# Substitutions in a nanobody against a Bacteriovoracales DUF4878 protein

A tyrosine on one helix marks the site where this nanobody meets its target, a DUF4878 domain-containing protein from Bacteriovoracales (the sequence may be a single domain of it). All structures and effects described here are computed, and none is measured in the laboratory.

Target sequence: MFFLKRLIILTLSFQALASASTSKDVALAYMNSLDMQNKEELRQYTSKELYEKLNKNNLLERYFKSRPKKKREYKVKITDSKVVKGFVLVRLTDEKGETQSLKLGKNKQGEYKVQEILHLD

Starting nanobody: QVQLVESGGGLVQAGGSLRLSCAASRSISSFNIIGWYRQAPGKQRELVADILSTGDTFYADSVKGRFTIARDNAKNTAYLQMNSLKPEDTAVYYCNAMRGGRLGRFLWGQGTQVTVSS

Structure prediction before any mutation:
């Protein structure tokens, strides 16, 4: 009886910690998937709704053609993050000082996905 | 803030020509993609043509061979030359751009009306 209670509490605590770390990892993987021009990885880290929007009219393919392909290097760094109303907001900054802000939330399977690209000044 | 301003729309007879311009408030050399969408009454907005920073172009099948897109980075302007216009080309035409560096917010112009009479 007490073993189950402790296991459940430990499991919930681990999931909460892993969820926060997983959101940052998902944000970084999203950015690197774009830099590597890897649509399959990008789809993995992006909500269904956002991915369909990004891929409409072959936008992703035209975007990739407009820029060089890069090696997988985590040169983009998280420079700010916070949890708001059940979502995680993440600001990432690249080596050239360009920023990108993302909104992450969980899908029905509890996995973090990038749900929205934010345009914060 | 970057703004896009369309011009060159108007009323034209079928078979005629128009040239649309899209002037940007900042250098367009930093835009990965700049182009044109159109929306006819009661229809969804559709891509007409765009031009990449590499110079590569895309045209919807309905306009291939009749429309030509170009960009003039020195004038911060993109152009859509529309020849052999048909009544089916009647729509509001919107300039659209993706700012450079990152896949992000799309910029939209206010729209310019093109009306092709028979």
């Amino acid at each position: 009886m007490f073993f189950l209670k402790r296991l459940i509490i430990l499991t919930l605590s681990f999931q909460a910690l892993a969820s926060a770390s997983t959101s940052k990892d998902v944000a970084l993987a999203y950015m690197n998937s774009l830099d590597m021009q890897n649509k399959e990885e990008l789809r993995q880290y992006t909500s269904k709704e956002l991915y369909e929007k990004l891929n409409k009219n072959n936008l992703l393919e035209r975007y990739f053609k407009s820029r060089p392909k890069k090696k997988r290097e985590y040169k983009v760094k998280i420079t700010d993050s916070k949890v708001v109303k059940g979502f995680v907001l993440v600001r990432l900054t690249d080596e050239k000082g360009e920023t990108q802000s993302l909104k992450l939330g969980k899908n029905k399977q509890g996995e973090y996905k990038v749900q929205e690209i934010l345009h914060l000044d | 803030q970057v703004q896009l301003v369309e011009s060159g729309g108007g009323l034209v007879q079928a078979g005629g020509s128009l040239r649309l311009s899209c002037a940007a408030s900042r250098s367009i050399s930093s835009f990965n993609i700049i182009g044109w969408y159109r929306q006819a009454p009661g229809k969804q907005r559709e891509l007409v043509a765009d031009i990449l920073s590499t110079g590569d172009t895309f045209y919807a099948d309905s306009v291939k061979g009749r429309f030509t897109i170009a960009r003039d980075n020195a004038k911060n302007t993109a152009y859509l030359q529309m020849n052999s216009l048909k009544p089916e080309d009647t729509a509001v035409y919107y300039c659209n751009a993706m700012r450079g560096g990152r896949l992000g917010r799309f910029l939209w112009g206010q729209g310019t009306q093109v009306t092709v009479s028979s």

Numbering is sequential along each chain, without an antibody scheme. The tyrosine, target Y63, has the hydrophobic L34, L54 and L59 nearby and shares its helix with the polar R62, K65 and S66. Initially, the binder's CDR3 covers the hydrophobic group, while CDR1 and CDR2 meet the polar one. Each round modifies the reference, the best design so far, and is compared with it.

## Round 1: R to S at position 99

Binder R99, in CDR3, has no persistent target contact. With serine, predicted affinity is essentially unchanged. S99 also finds no partner, so there seems little to gain or lose, and R99 stays.

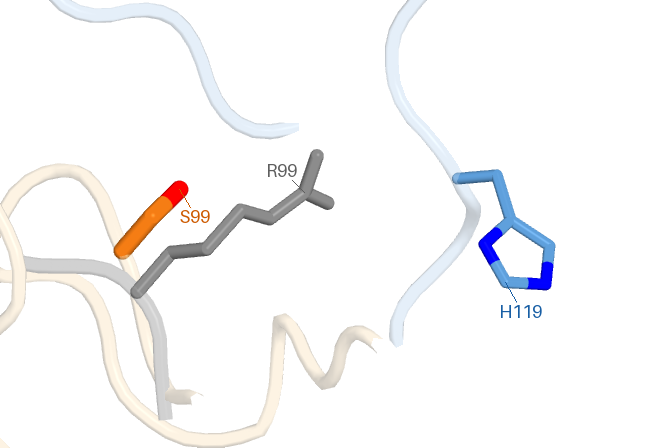
R to S at position 99 near target H119, with the old side chain gray, the new one orange and target residues blue. The close-ups each come from a single predicted structure, whose polar contacts are dashed; the description keeps to bonds found in a majority of the models.

## Round 2: L to R at position 52

Binder L52, in CDR2, rests against target R62, K65 and S66. Arginine here is computed to be strongly unfavorable. The variant cannot be placed reliably, probably because it brings positive charge to an already basic patch. L52 is retained.

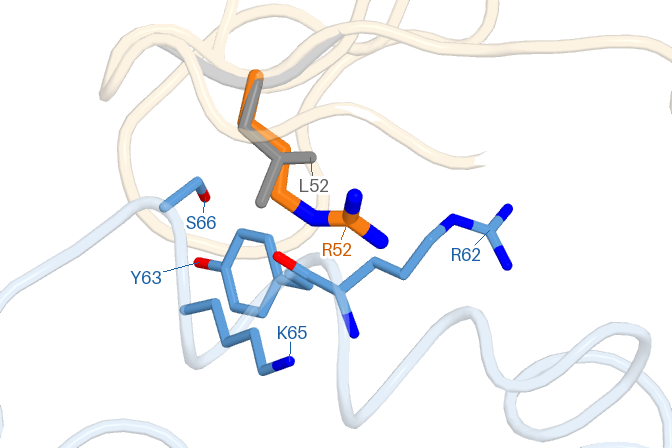
L to R at position 52, superimposed on the earlier pose, with target R62, Y63, K65 and S66.

## Round 3: G to L at position 104

Binder G104, in CDR3, only grazes target I117 and H119. With leucine, the modelled interface improves. L104 contacts target L34, L54, Y63 and I117, and its backbone hydrogen-bonds to Q100. Binder L103 moves from L54 and Y63 to V76, suggesting that the loop resettles to bury both leucines. This design becomes the reference.

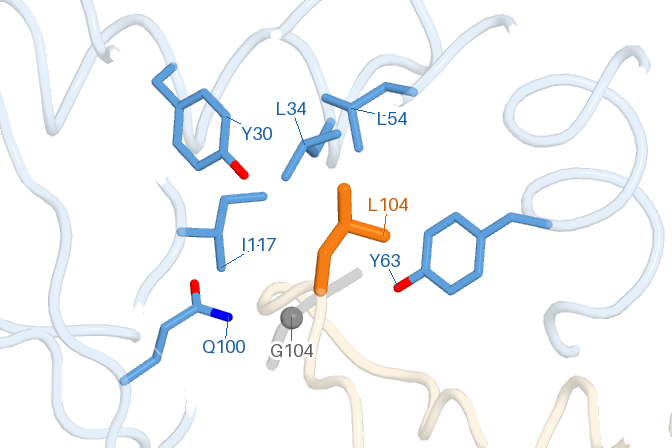
G to L at position 104, the old binder superimposed on the new pose, with target L34, L54, Y63, Q100 and I117.

## Round 4: M to V at position 98, G to P at position 101

In CDR3, binder M98 touches target L59 and Y63, and the G101 backbone hydrogen-bonds to Y63. The double variant comes out ahead in the prediction. V98 keeps only Y63, the P101 backbone bonds to target R67, and binder G100 takes over the bond to Y63, while binder N32 loses some contact with S66. Both new residues may stiffen the loop, though neither can be credited alone. Both are carried forward.

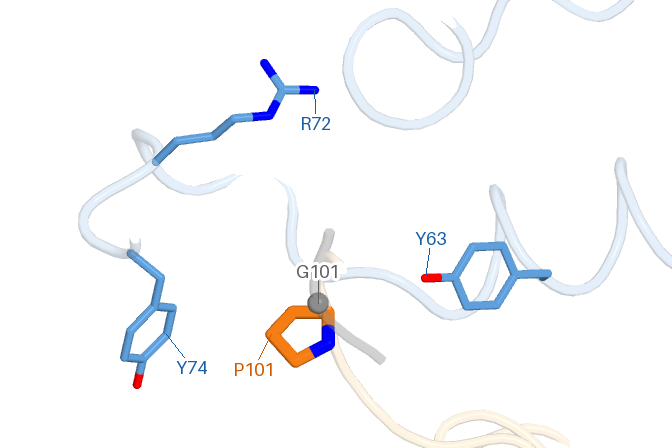
G to P at position 101, with target Y63, R72 and Y74.

## Round 5: R to L at position 105

Binder R105, in CDR3, forms salt bridges with target E98 and D121 and a hydrogen bond to the T99 backbone. Predicted affinity falls with leucine. L105 merely lies against target Q100, which apparently cannot make up for the lost charge pairing. The reference keeps R105.

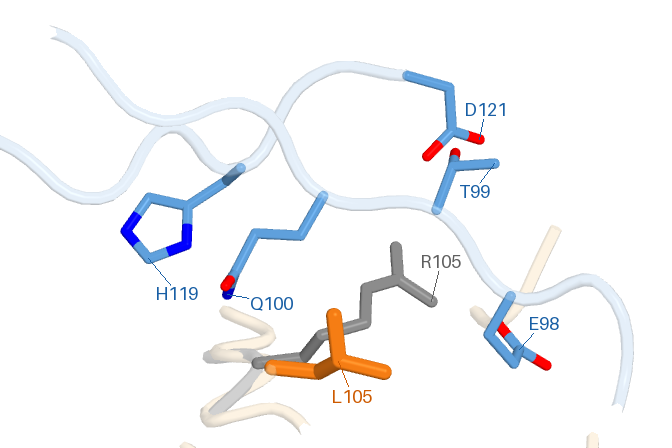
R to L at position 105, with target E98, T99, Q100, H119 and D121.

## Round 6: L to T at position 52, L to F at position 104

Binder L52 spans target R62, K65 and S66, while L104 contacts L34, L54 and Y63. The variant is expected to be a weaker binder. T52 reaches only S66, F104 loses L34, and binder L103 leaves target V76 and L92. Threonine may be too short, the ring too bulky, or both. Neither is adopted.

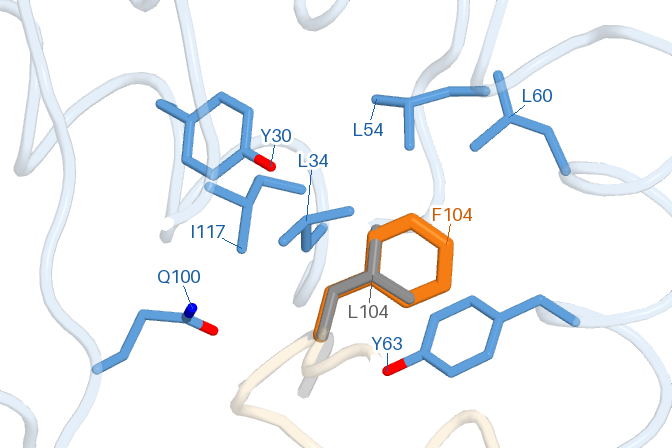
L to F at position 104, with target L34, L54, L60, Y63 and I117.

## Round 7: V to L at position 98, R to S at position 102

Binder V98 touches target Y63, and R102, in CDR3, pairs with D35 and rests on V76. The modelled interface deteriorates. L98 trades Y63 for L59, S102 hydrogen-bonds to D94, and binder L103 again leaves V76 and L92. Looser packing could explain the decline, but the substitutions cannot be separated. Both are discarded.

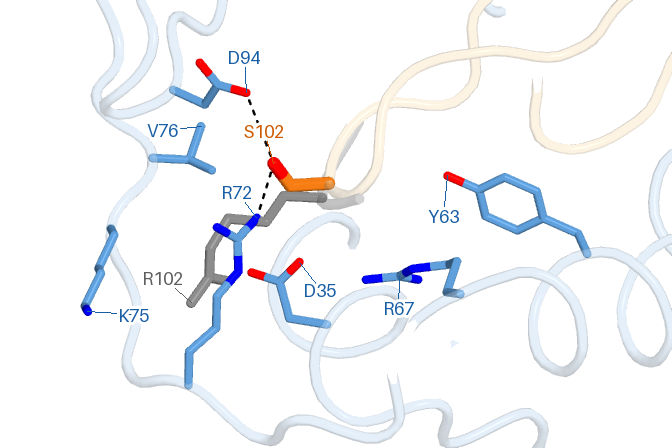
R to S at position 102, with target D35, V76 and D94.

## Round 8: R to Y at position 102

Here binder R102, with its contacts to target D35 and V76, is replaced alone. The prediction puts the variant level with the reference. Y102 lies against target Y74, so aromatic packing seems to compensate for the salt bridge. The reference stands.

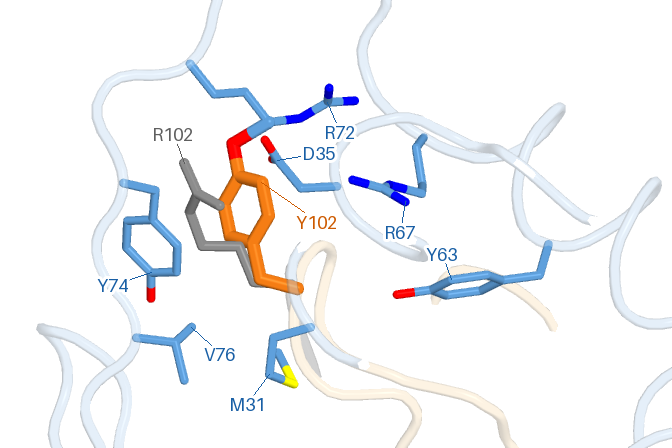
R to Y at position 102, with target D35, Y74 and V76.

## Round 9: D to K at position 50, L to Y at position 103

Binder D50, in CDR2, forms a salt bridge with target R62, and L103 sits among M31, V76, L92, D94, T99 and Q100. Predicted affinity falls sharply. No dependable binding arrangement emerges. Lysine could repel R62 and tyrosine could overfill the pocket, and either might suffice. Neither is kept.

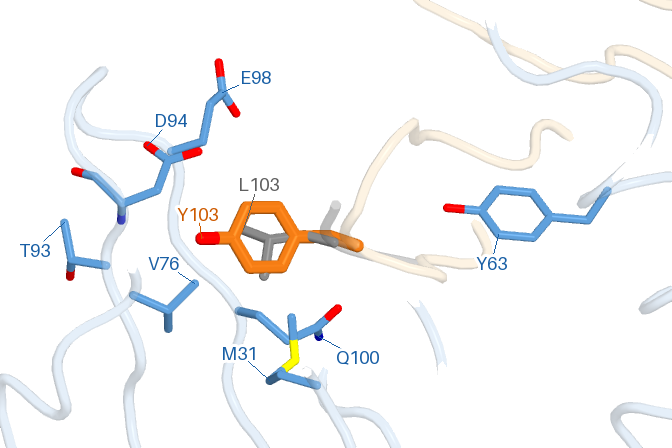
L to Y at position 103, with target M31, V76, D94 and Q100.

## Round 10: G to V at position 100

The backbone of binder G100, in CDR3, hydrogen-bonds to target Y63. The valine variant comes out far behind in the prediction. V100 makes only marginal contact with Y63, while binder L103 loses target L92 and L104 loses L54. The loop probably needs glycine's small size or backbone freedom, and G100 remains.

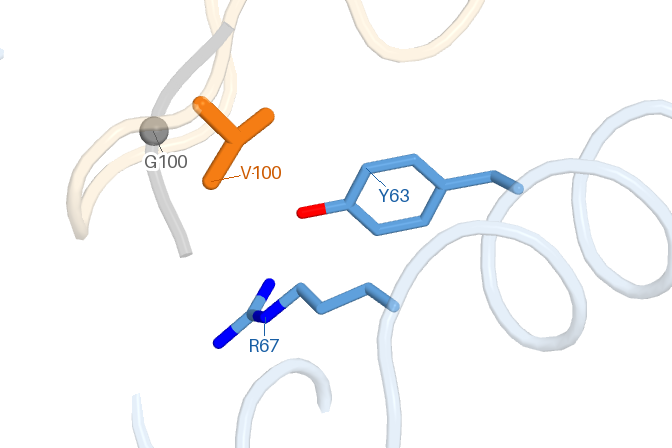
G to V at position 100, with target Y63 and R67.

## Round 11: P to R at position 101

Binder P101 makes a backbone hydrogen bond to target R67. Arginine is computed to be about neutral. R101 forms salt bridges with target D35 and E73, hydrogen-bonds to Y63, R67 and R72, and touches Y74, but also approaches the positive R67 and K71. Repulsion and added flexibility may cancel the gains. P101 stays.

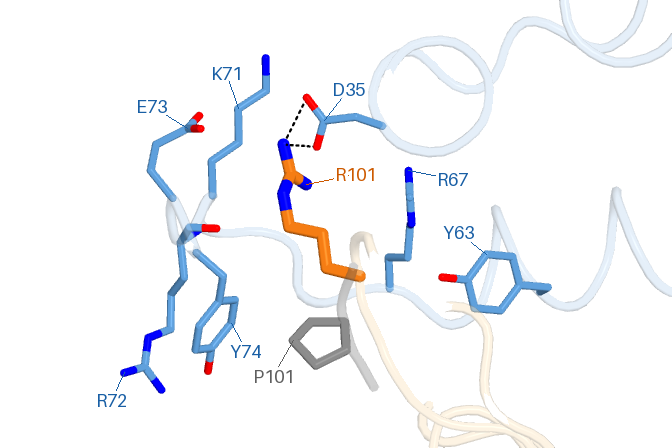
P to R at position 101, with target D35, R67, K71, E73 and Y74.

## Round 12: S to R at position 53, R to P at position 105

Binder S53, in CDR2, hydrogen-bonds to the target S66 backbone, and R105 engages E98, T99 and D121. Together the substitutions are computed to be highly unfavorable. R53 scarcely reaches S66, P105 shifts to I117, L118 and H119, and binder N32 and G100 lose their bonds to S66 and Y63. The cost likely reflects polar anchors lost at both sites, in unknown proportion. The reference is unchanged.

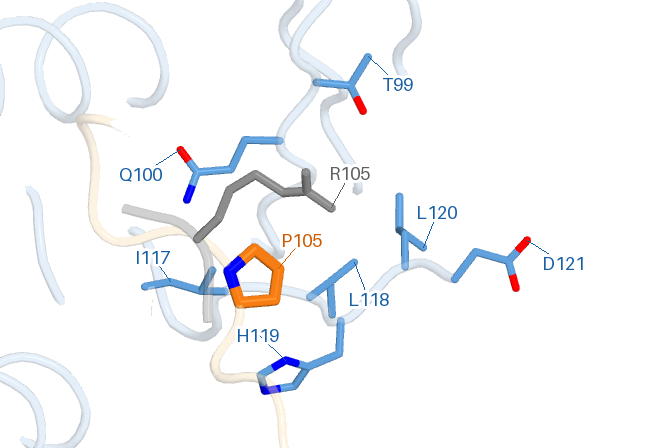
R to P at position 105, with target T99, I117, L118, H119 and D121.

## Round 13: L to T at position 103

Binder L103 occupies the pocket between target M31 and the strands carrying L92 and Q100. With threonine, the modelled interface is about as good as before. T103 keeps only Q100, and the contacts do not explain why this costs so little. L103 is retained.

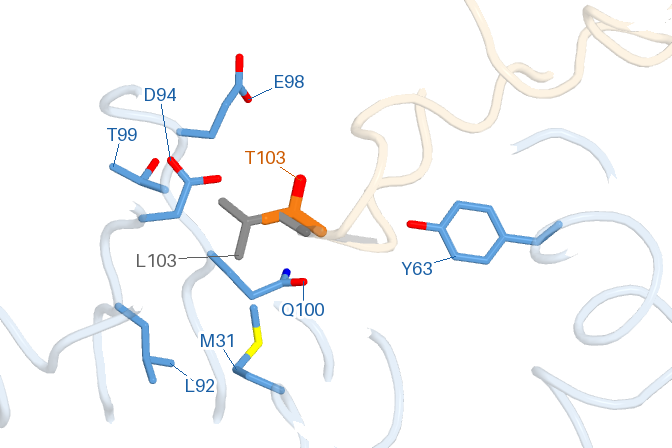
L to T at position 103, with target M31, L92, D94, T99 and Q100.

## Round 14: D to N at position 50

Binder D50 pairs with target R62. Predicted affinity holds steady with asparagine. N50 lies against R62 and hydrogen-bonds to it, as does the backbone of binder D56, so a neutral polar partner appears sufficient. The reference keeps D50.

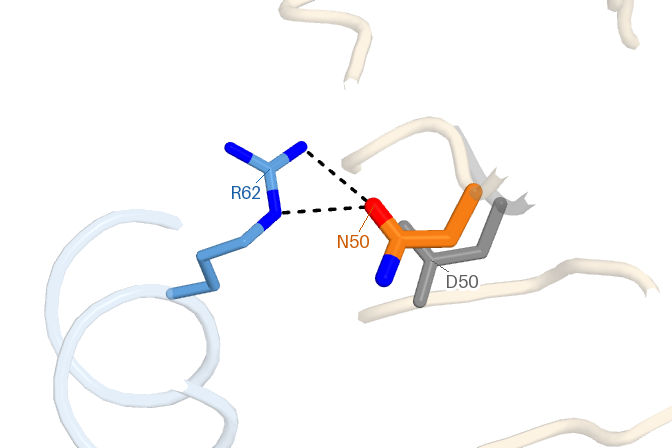
D to N at position 50, with target R62.

## Round 15: R to P at position 102

Binder R102 bridges to target D35 and touches V76. The proline variant is expected to be a stronger binder. P102 nestles against target Y74, V76 and D94, and binder P101 now rests on R67. Close ring packing and a stiffer turn plausibly outweigh the loss of the salt bridge, of the backbone bonds from G100 and P101, and of the contact between L104 and target L54. This variant becomes the reference.

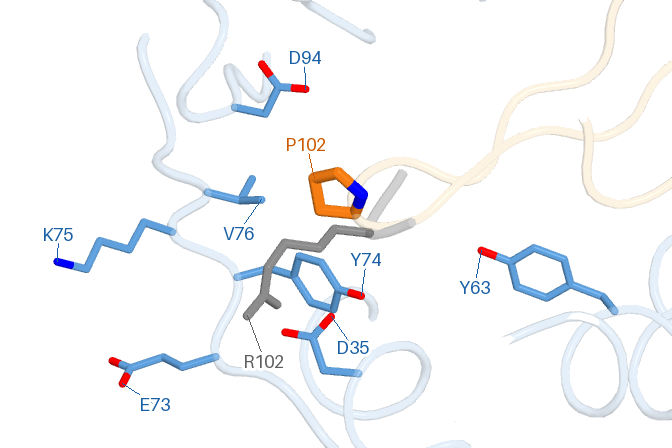
R to P at position 102, with target D35, Y74, V76 and D94.

## Round 16: L to I at position 103, L to G at position 104

Binder L103 fills its pocket beside target V76 and L92, while L104 contacts L34 and Y63 and bonds to Q100. The modelled interface deteriorates markedly. G104 only brushes the target, I103 moves to L34, L59, L60 and Y63, and binder P101 and P102 lose R67 and Y74, respectively. The loop seems to slip to cover the vacated patch. Round 3 points to position 104 as the likelier cause, although isoleucine is not tested alone. Both leucines stay.

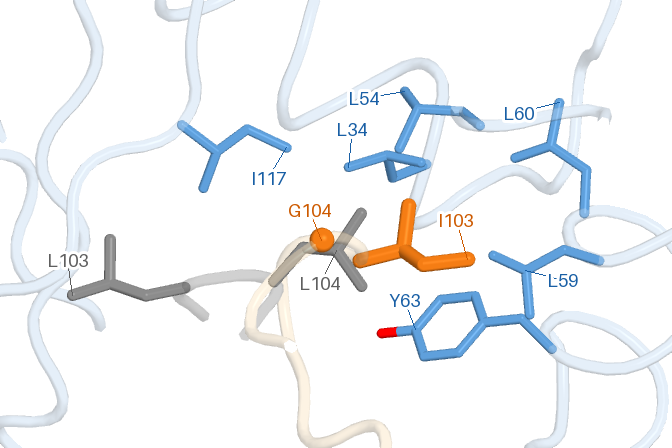
L to I at position 103 and L to G at position 104, the old binder superimposed on the new pose, with target L34, L54, L59, L60 and Y63.

## Round 17: N to K at position 32

Binder N32, in CDR1, touches target Y63 and S66 and hydrogen-bonds to the latter. With lysine, predicted affinity drops steeply. K32 keeps only Y63, and the lost bond and added charge near target R67 are plausible causes. N32 is retained.

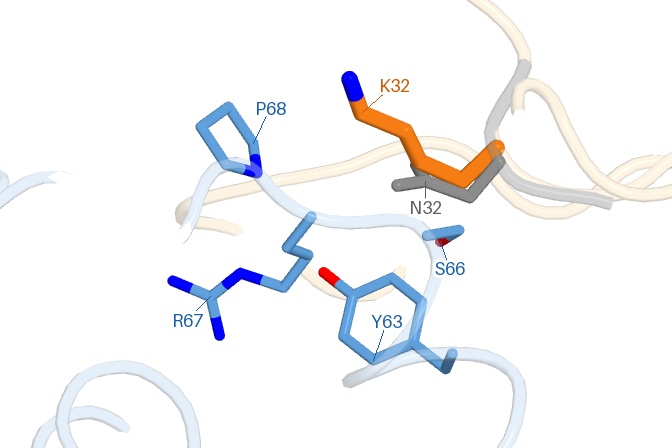
N to K at position 32, with target Y63, S66, R67 and P68.

## The final design

The best design is that of round 15, which carries V98, P101, P102 and L104, all in CDR3. Its interface is modelled with confidence, and it comes out far ahead of the start in the prediction.

Final nanobody: QVQLVESGGGLVQAGGSLRLSCAASRSISSFNIIGWYRQAPGKQRELVADILSTGDTFYADSVKGRFTIARDNAKNTAYLQMNSLKPEDTAVYYCNAVRGPPLLRFLWGQGTQVTVSS

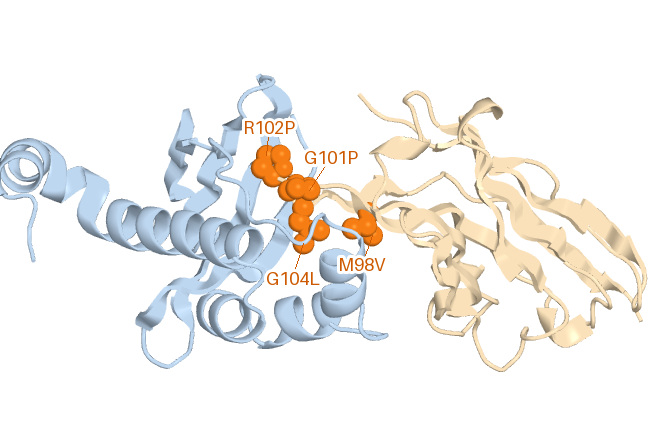
The whole final complex, with the target pale blue, the binder pale orange and side chains that differ from the start as orange spheres.

## What the target wants from a binder

The predictions favor a compact, largely hydrophobic CDR3 around target Y63. Binder position 104 benefits from leucine against target L34 and Y63, and position 102 from proline against Y74 and V76. Position 100 is best left as glycine. V98 and P101 help as a pair, though arginine does about as well at 101. Binder R105 supplies positive charge toward target E98, and both variants lacking it fall behind. Position 103 accepts leucine or threonine. Position 99 tolerates serine in the starting design, although R99 pairs with target E98 in the final one.

Along target R62, K65 and S66, the predictions favor leucine at binder position 52, aspartate or asparagine at 50, and the small hydrogen-bonding N32 and S53. They argue against positive charge on this face: every variant with lysine or arginine at 32, 50, 52 or 53 is computed to be much weaker, although those at 50 and 53 carry a second substitution.